# Side-chain substitutions in a minibinder against a NifU N-terminal domain protein

Target, a NIF system FeS cluster assembly NifU N-terminal domain-containing protein from Pseudomonadota: MIDQLYQKAILKHAAAAIGHGAVDPADRHLTVHNPLCGDRITVSLTLEGEKISSFAHKTKACVLCQASASILAESIVNETHESLEIVYQNLKSGLSDKQLTEWPEDKWRALHIFQPVSDHKNRFTCVTLPFEATLKALNGDKS

Starting minibinder, 80 residues: LKEIESDEDLEEFVREHRGYDFLQEMYRRYRRYRARGRLTERDYDDLMDIGVEELRKTPGPRIERIANAMLVYFNRVANQ

Predicted complex (target, then binder):
């Protein structure tokens, strides 16, 4: 049976690998493992006041996590902990409600590519992991 | 996973994973496209199609990582 989860748009974002690398020196740095899917991501970022000024990631993860990290990296500059939490909650509810096509901000609209993931609950964490790691890093968690 | 940063790295990566037929096909097509000159957007899209087809047939985190490593490099070359 052919799995419709793997769409070309997902692979294109994963391969674009925007933000792959590290920020040095970083204000926040955290590695998170997801034991459910085996994914591992390291995020590093700088802050200017409450705003994220630079961001990088290194992933050893599935293409869903790679694509999510790339989209996050493309759009995260100038977000705050609070605004990113809102994006994260919208992503989670959109996956659960199968409604990823409506985003209030244009820069997050690329997350609609994960609409096929809504039918695969065991893969939700793959998509959300880069956001979770970043929010944990912003909260002061350390590796 | 090592990053693929050159055609030499690519050859080594394919050699290390020679049990994966789809990588051999990606590599053969890549070599053919590069011999003609620049890797076009159409060439890259063709290589991407191989990856998508394999993942739909044989999903799994290992296949995903291997396919992505190749496609990251192809994307970089295509945008030179």
């Amino acid at each position: 049976m052919i799995d419709q989860l793997y769409q070309k748009a997902i692979l294109k974002h994963a391969a674009a690998a925007i933000g792959h690398g590290a920020v040095d020196p970083a204000d926040r740095h955290l590695t998170v493992h997801n034991p459910l899917c085996g994914d591992r991501i390291t995020v590093s970022l700088t802050l200017e006041g409450e705003k994220i000024s630079s961001f990088a990631h290194k992933t050893k993860a599935c293409v869903l996590c790679q694509a999510s990290a790339s989209i996050l990296a493309e759009s995260i500059v100038n977000e705050t902990h609070e605004s990113l939490e809102i994006v994260y909650q919208n992503l989670k509810s959109g996956l659960s409600d199968k409604q990823l096509t409506e985003w209030p901000e244009d820069k997050w609209r690329a997350l609609h590519i994960f609409q096929p993931v809504s039918d695969h609950k065991n893969r939700f964490t793959c998509v959300t992991l880069p956001f979770e790691a970043t929010l944990k890093a912003l909260n002061g968690d350390k590796s | 996973l090592k990053e693929i940063e050159s055609d030499e790295d690519l050859e080594e990566f394919v050699r290390e994973h020679r049990g994966y037929d789809f990588l051999q096909e990606m590599y053969r097509r890549y070599r053919r496209y590069r011999a003609r000159g620049r890797l076009t957007e159409r060439d890259y899209d063709d290589l991407m199609d191989i990856g998508v087809e394999e993942l739909r047939k044989t999903p799994g985190p290992r296949i995903e990582r291997i396919a992505n490593a190749m496609l990251v490099y192809f994307n970089r070359v295509a945008n030179q």

The binder's third helix lies against target Y6, K8, L11 and K12, while its fourth meets A14, A15, A17, C62, V63 and R123. All structures and changes in binding described here are predictions, not measurements. Each trial makes substitutions in the binder and is compared with the baseline, the best design up to that point.

## Trial 1: E3K

Binder E3, in a loop, hydrogen-bonds to target H20. When E3K is introduced, predicted binding is greatly weakened. The variant cannot be placed reliably on the target. Charge reversal may disrupt the histidine contact, though that hardly explains so large an effect.

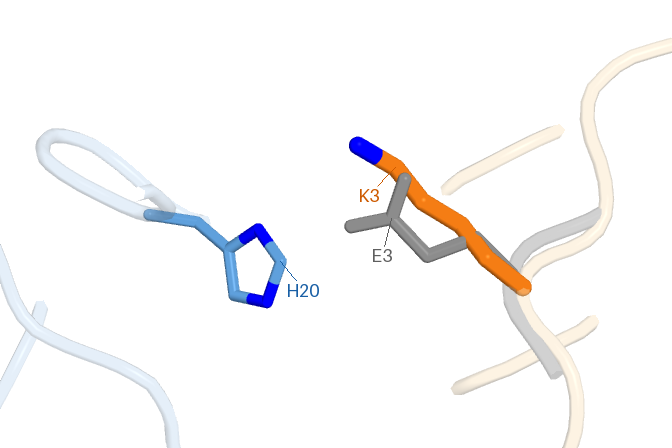
E3K near target H20, overlaid on the baseline pose, with the old side chain gray, the new one orange and target residues blue. The close-ups each come from a single predicted structure, whose polar contacts are dashed; the description keeps to bonds found in a majority of the models.

## Trial 2: M48E

M48, in helix 3, rests against target K8, L11 and K12. M48E appears unfavorable to modelled binding. Glutamate keeps these neighbors and hydrogen-bonds to the K12 backbone, but binder D45 loses its salt bridge to K8. Leucine and the lysines' hydrocarbon stems probably suit methionine better.

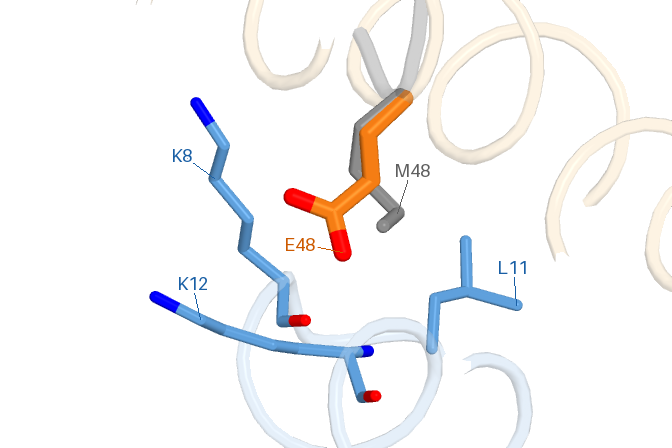
M48E with target K8, L11 and K12.

## Trial 3: D45S and R56D

In helix 3, D45 forms salt bridges with target K8 and K12, while R56 lies against Y6 and hydrogen-bonds to its backbone. Together, D45S and R56D sharply weaken predicted binding. S45 holds K8 through a hydrogen bond, D56 only grazes Q4 and Y6, and the binder shifts, separating its M48 from target L11. Either shortened side chain could be responsible.

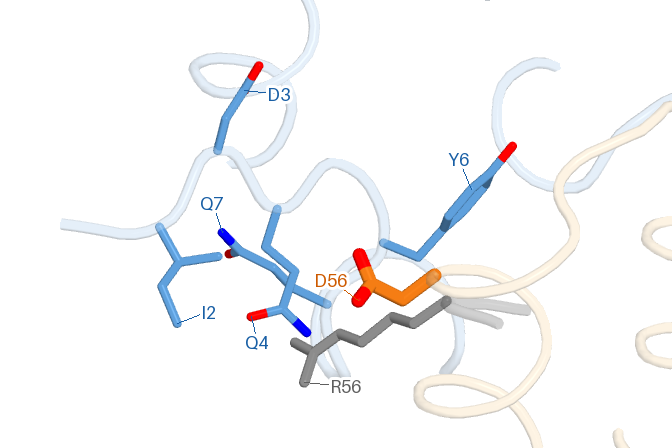
R56D with target I2, D3, Q4, Y6 and Q7.

## Trial 4: N68V

N68, in helix 4, contacts target A14 and V63. In predicted binding, the N68V variant is greatly improved, and it becomes the baseline. Valine keeps both neighbors and adds Q66; binder R65 reaches target A61, although D45 loses its salt bridge to K12. This nonpolar patch likely favors valine because burying an amide costs hydrogen bonds to water.

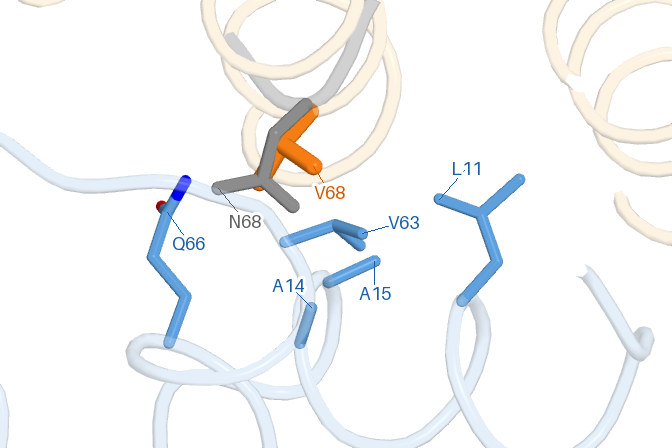
N68V with target L11, A14, A15, V63 and Q66.

## Trial 5: P59W and L71K

Loop residue P59 touches target I2 and Y6, and L71 in helix 4 touches L11. With P59W and L71K installed, the design is expected to be a far inferior binder. No dependable binding arrangement emerges. Bulk in the loop or charge beside L11 could be the cause.

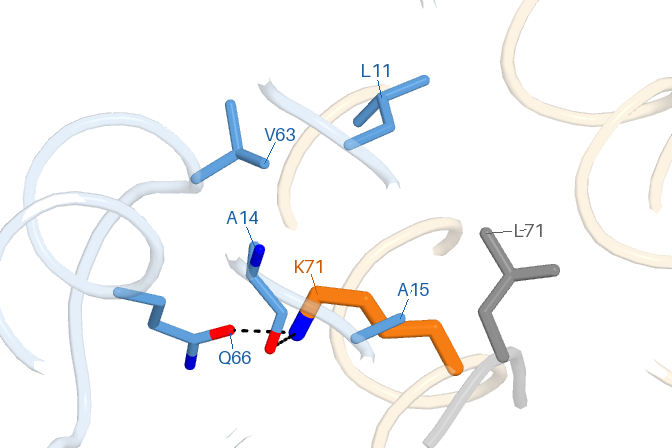
L71K with target L11, A14, A15, V63 and Q66.

## Trial 6: L71W

Here only L71, the neighbor of target L11, changes. L71W is predicted to reduce affinity relative to the baseline. Tryptophan still meets L11 and binder D45 regains target K12, but M48 and V52 lose contact with K8, and R56 loses a hydrogen bond to the target's D3 backbone. The large ring may displace helix 3.

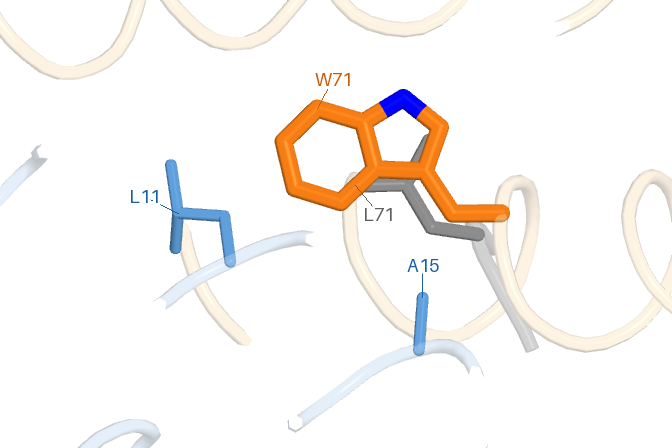
L71W with target L11 and A15.

## Trial 7: V72L

V72, in helix 4, sits against target A15 and A17. When V72L enters the baseline, computed binding is weakened. Leucine retains only A15, and binder V68 loses target A14, despite a new hydrogen bond from N75 to the A15 backbone. Leucine's forked end may fit this surface poorly.

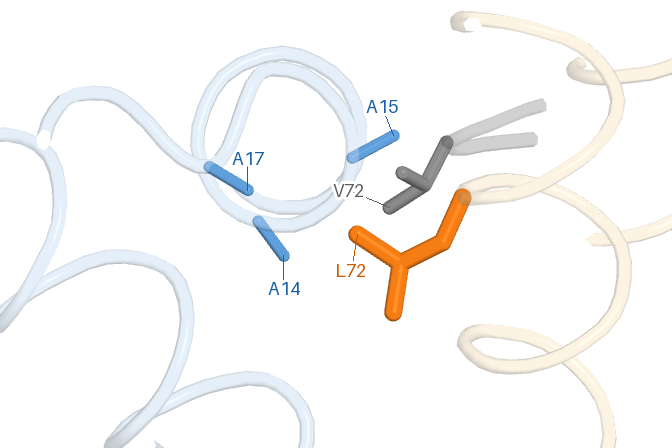
V72L with target A14, A15 and A17.

## Trial 8: V68D

V68 covers target A14, V63 and Q66. V68D seems highly unfavorable to predicted binding. The model finds no convincing position for the binder, plausibly because a carboxylate is costly to bury against alanine and valine.

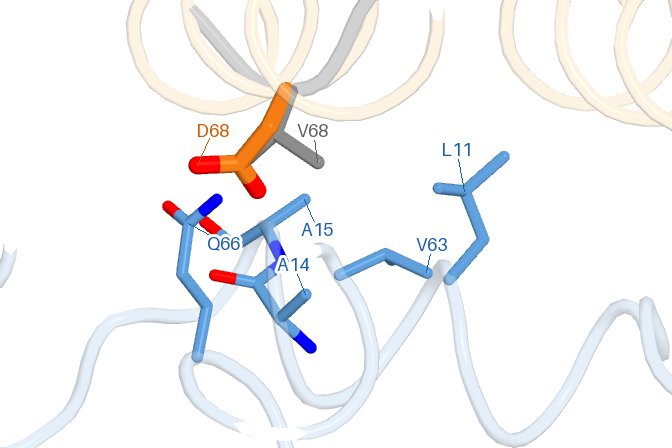
V68D overlaid on the baseline pose, with target L11, A14, A15, V63 and Q66.

## Trial 9: R56K

R56 contacts target D3 and Y6 and hydrogen-bonds to both backbones. R56K has essentially no effect on predicted binding, and arginine stays. Lysine gives up the hydrogen bonds but still lies against Y6, suggesting that a long, positively charged side chain suffices.

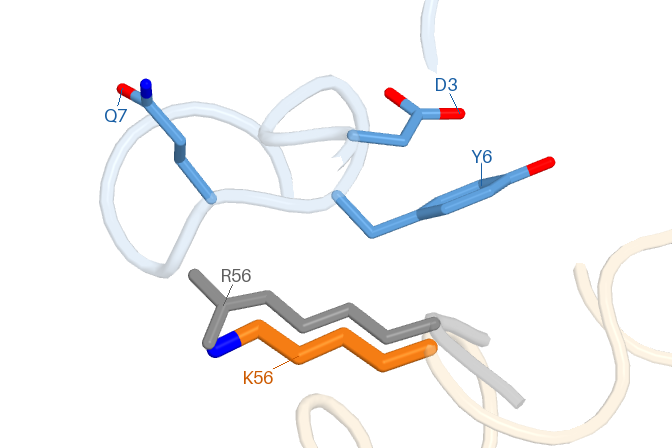
R56K with target D3, Y6 and Q7.

## Trial 10: M48Y

M48 again has target K8, L11 and K12 as neighbors. In modelled binding, the M48Y variant is impaired. Tyrosine keeps these contacts and adds A15, while binder D45 recovers its salt bridge to K12. The contacts do not explain the decline; flexible, nonpolar methionine may simply fit better.

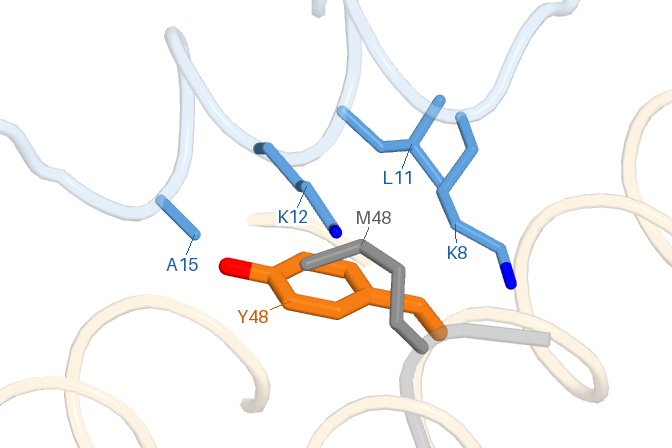
M48Y with target K8, L11, K12 and A15.

## Trial 11: P61Y

P61, in helix 4, makes no persistent contact with the target. With P61Y installed, the design is predicted to be a superior binder, and it becomes the baseline. Tyrosine lies against target A61 and C62 and hydrogen-bonds to D39 and the backbones of G38 and K60. Binder R56 trades target D3 for Q7, and P59 loses I2. The gain probably comes from reaching surface that proline leaves unused.

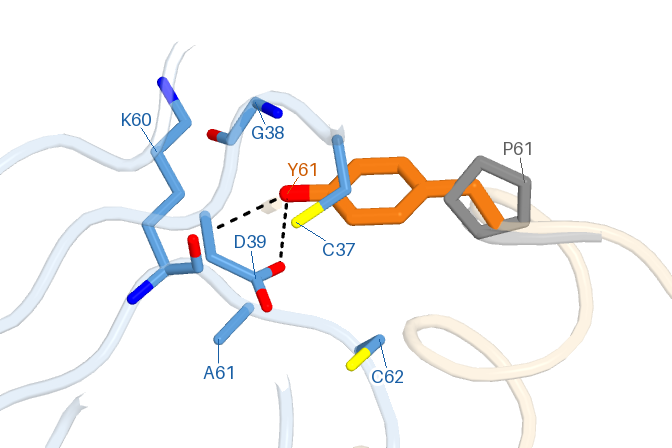
P61Y with target C37, G38, D39, K60, A61 and C62.

## Trial 12: V72K

V72 still contacts target A15 and A17. V72K is predicted to preserve affinity, and the baseline stands. Lysine touches both alanines, presumably through its slender stem, with its charge left accessible to water.

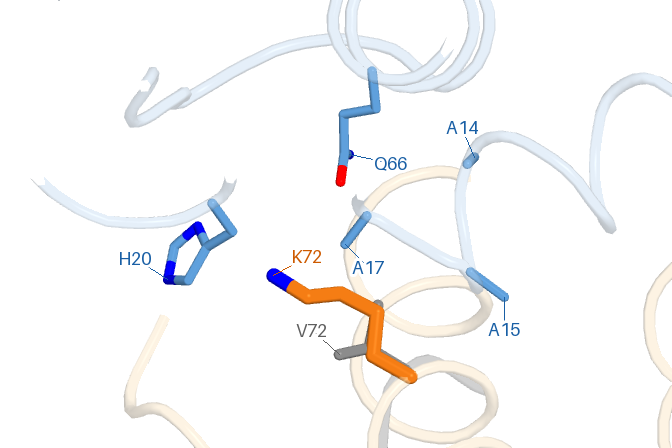
V72K with target A14, A15, A17, H20 and Q66.

## Trial 13: L55Y and L71S

L55, in helix 3, contacts target Y6 and L11, while L71 now only brushes L11 and A15. When L55Y and L71S are introduced, predicted binding falls steeply. Y55 keeps its neighbors, S71 meets L11, and binder R65 gains a salt bridge to target D39. However, R56 loses its hydrogen bonds to Y6 and Q7, and Y61 its bond to G38. Crowding at 55 or polarity at 71 may be responsible.

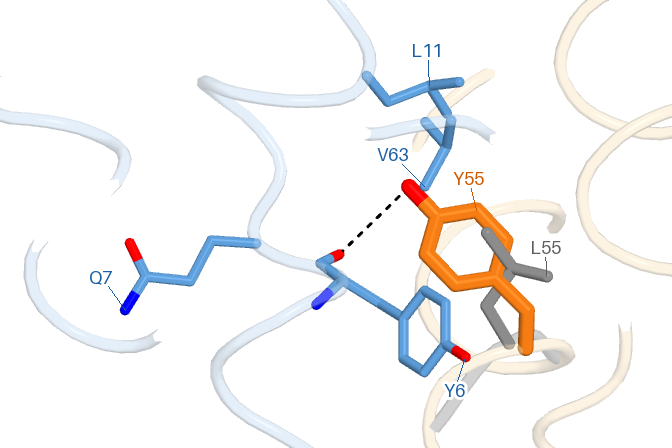
L55Y with target Y6, Q7, L11 and V63.

## Trial 14: P59Q

P59 now touches only target Y6. P59Q appears inconsequential for computed binding and is not retained. Glutamine contacts I2 as well as Y6, while binder R56 switches its hydrogen bond from target Q7 back to the D3 backbone. The loop apparently does not require proline's rigidity.

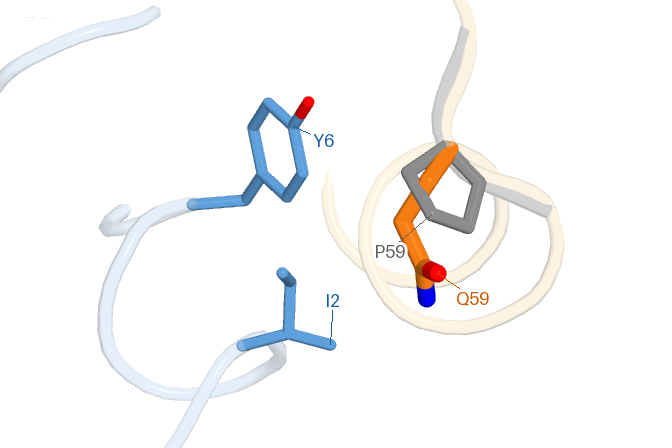
P59Q with target I2 and Y6.

## Trial 15: Y61R

Y61 engages target G38, D39, K60, A61 and C62. Y61R leaves predicted binding about the same, so tyrosine stays. Arginine instead contacts C37 and the similarly charged R123 and hydrogen-bonds to the N122 backbone, while binder R65 engages target C37 and D39. These alternative contacts may offset the losses and any repulsion.

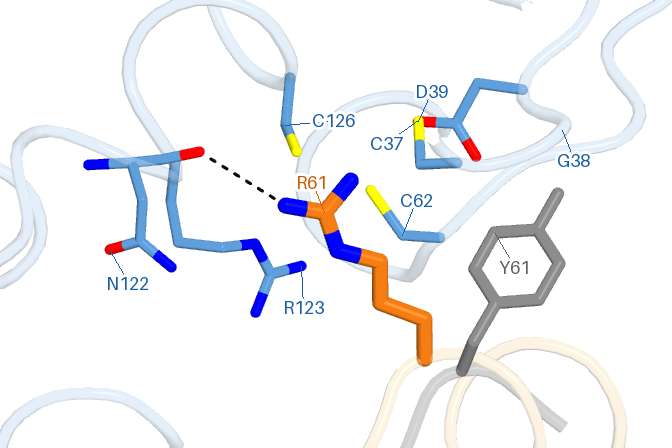
Y61R with target C37, G38, D39, C62, N122, R123 and C126.

## Trial 16: L71A and V72K

L71 lightly touches target L11 and A15, and V72 rests on A15 and A17. In predicted binding, the L71A/V72K variant is improved, and it becomes the baseline. A71 sits against L11, while K72 keeps A15 and hydrogen-bonds to Q66. Binder Y44, D45 and V52 gain contacts with target K12, K8 and Q7, respectively, although L55 loses L11 and Y61 loses D39. Since V72K alone is neutral, the gain likely needs L71A, by itself or in combination. A small nonpolar residue may let the helices settle closer to the target.

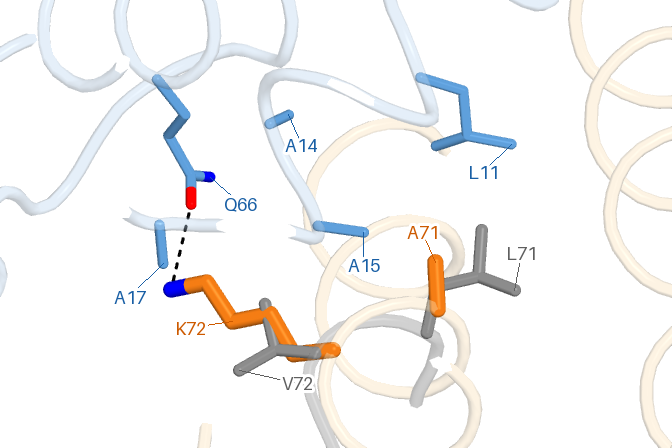
L71A and V72K with target L11, A14, A15, A17 and Q66.

## Trial 17: Y61W

Y61 lies against target G38, A61 and C62, with hydrogen bonds to the G38 and K60 backbones. With Y61W installed, the design is expected to be an equivalent binder, and tyrosine stays. Tryptophan covers much the same surface and hydrogen-bonds to D39 instead. Reach seems to matter more than any particular hydrogen bond.

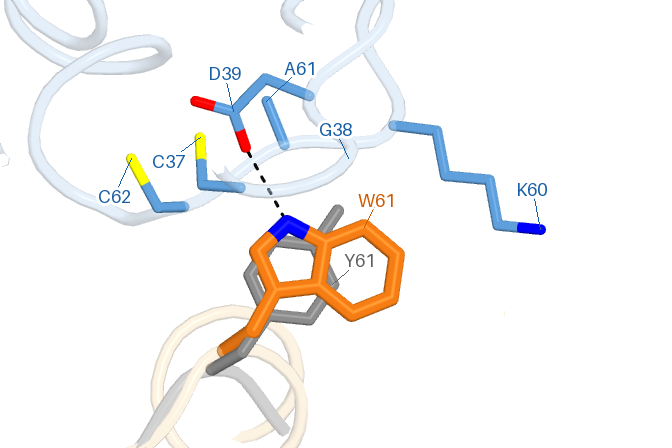
Y61W with target C37, G38, D39, K60, A61 and C62.

## Trial 18: V68N

V68 remains against target A14, V63 and Q66. The reversion V68N is predicted to reduce affinity greatly. Asparagine keeps V63 and hydrogen-bonds to Q66 but loses A14; binder R56, P59 and Y61 also lose interactions with target Q7, Y6 and G38, respectively. The new hydrogen bond apparently cannot replace nonpolar packing.

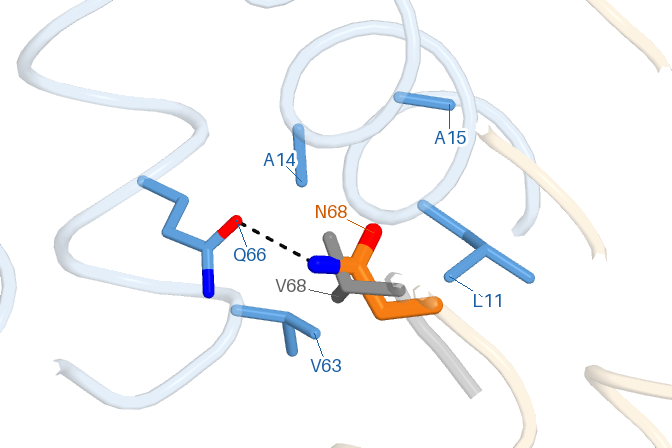
V68N with target L11, A14, A15, V63 and Q66.

## Trial 19: R56D and E64G

R56 hydrogen-bonds to target Y6 and Q7. E64, in helix 4, hydrogen-bonds to Y6 and the V63 backbone and forms a salt bridge with R123. When R56D and E64G are introduced, modelled binding is severely weakened. D56 touches only Q4, G64 scarcely reaches V63, and binder P59 and Y61 lose interactions with target Y6 and G38. Losing the grip on Y6 is a plausible cause, but the two substitutions cannot be separated.

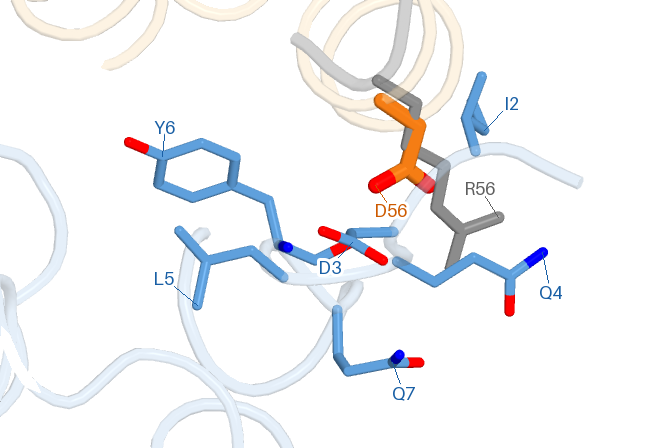
R56D with target I2, D3, Q4, L5, Y6 and Q7.

## Final design and target preferences

The best design comes from trial 16 and carries P61Y, N68V, L71A and V72K. Its interface is modelled with confidence, and it is predicted to bind far better than the starting design.

Final sequence: LKEIESDEDLEEFVREHRGYDFLQEMYRRYRRYRARGRLTERDYDDLMDIGVEELRKTPGYRIERIAVAMAKYFNRVANQ

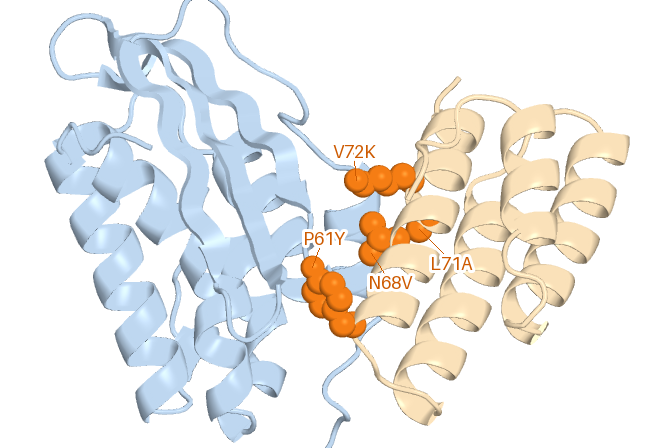
The final complex, with the target pale blue, the binder pale orange and substituted side chains as orange spheres.

The predictions most clearly favor a compact nonpolar residue at binder position 68, where valine against target A14 and V63 far outperforms asparagine or aspartate. Position 61 benefits from a large side chain that reaches the target around C62, with tyrosine, tryptophan and arginine comparable. Alanine at 71, facing target L11, is favored together with lysine at 72, whereas tryptophan at 71 and leucine at 72 are disfavored.

Along helix 3, methionine at 48 is preferred over glutamate or tyrosine against target K8, L11 and K12, and binder D45 and D49 complement the lysines' charge. Target Y6 is held by binder L55, R56, P59 and E64, with lysine tolerated at 56 and glutamine at 59. The predictions argue against reversing the charge of binder E3 and against shortening 56 together with 45 or 64. They also disfavor pairing a bulky aromatic at 55 or 59 with a polar residue at 71, although these paired substitutions leave the individual contributions unresolved.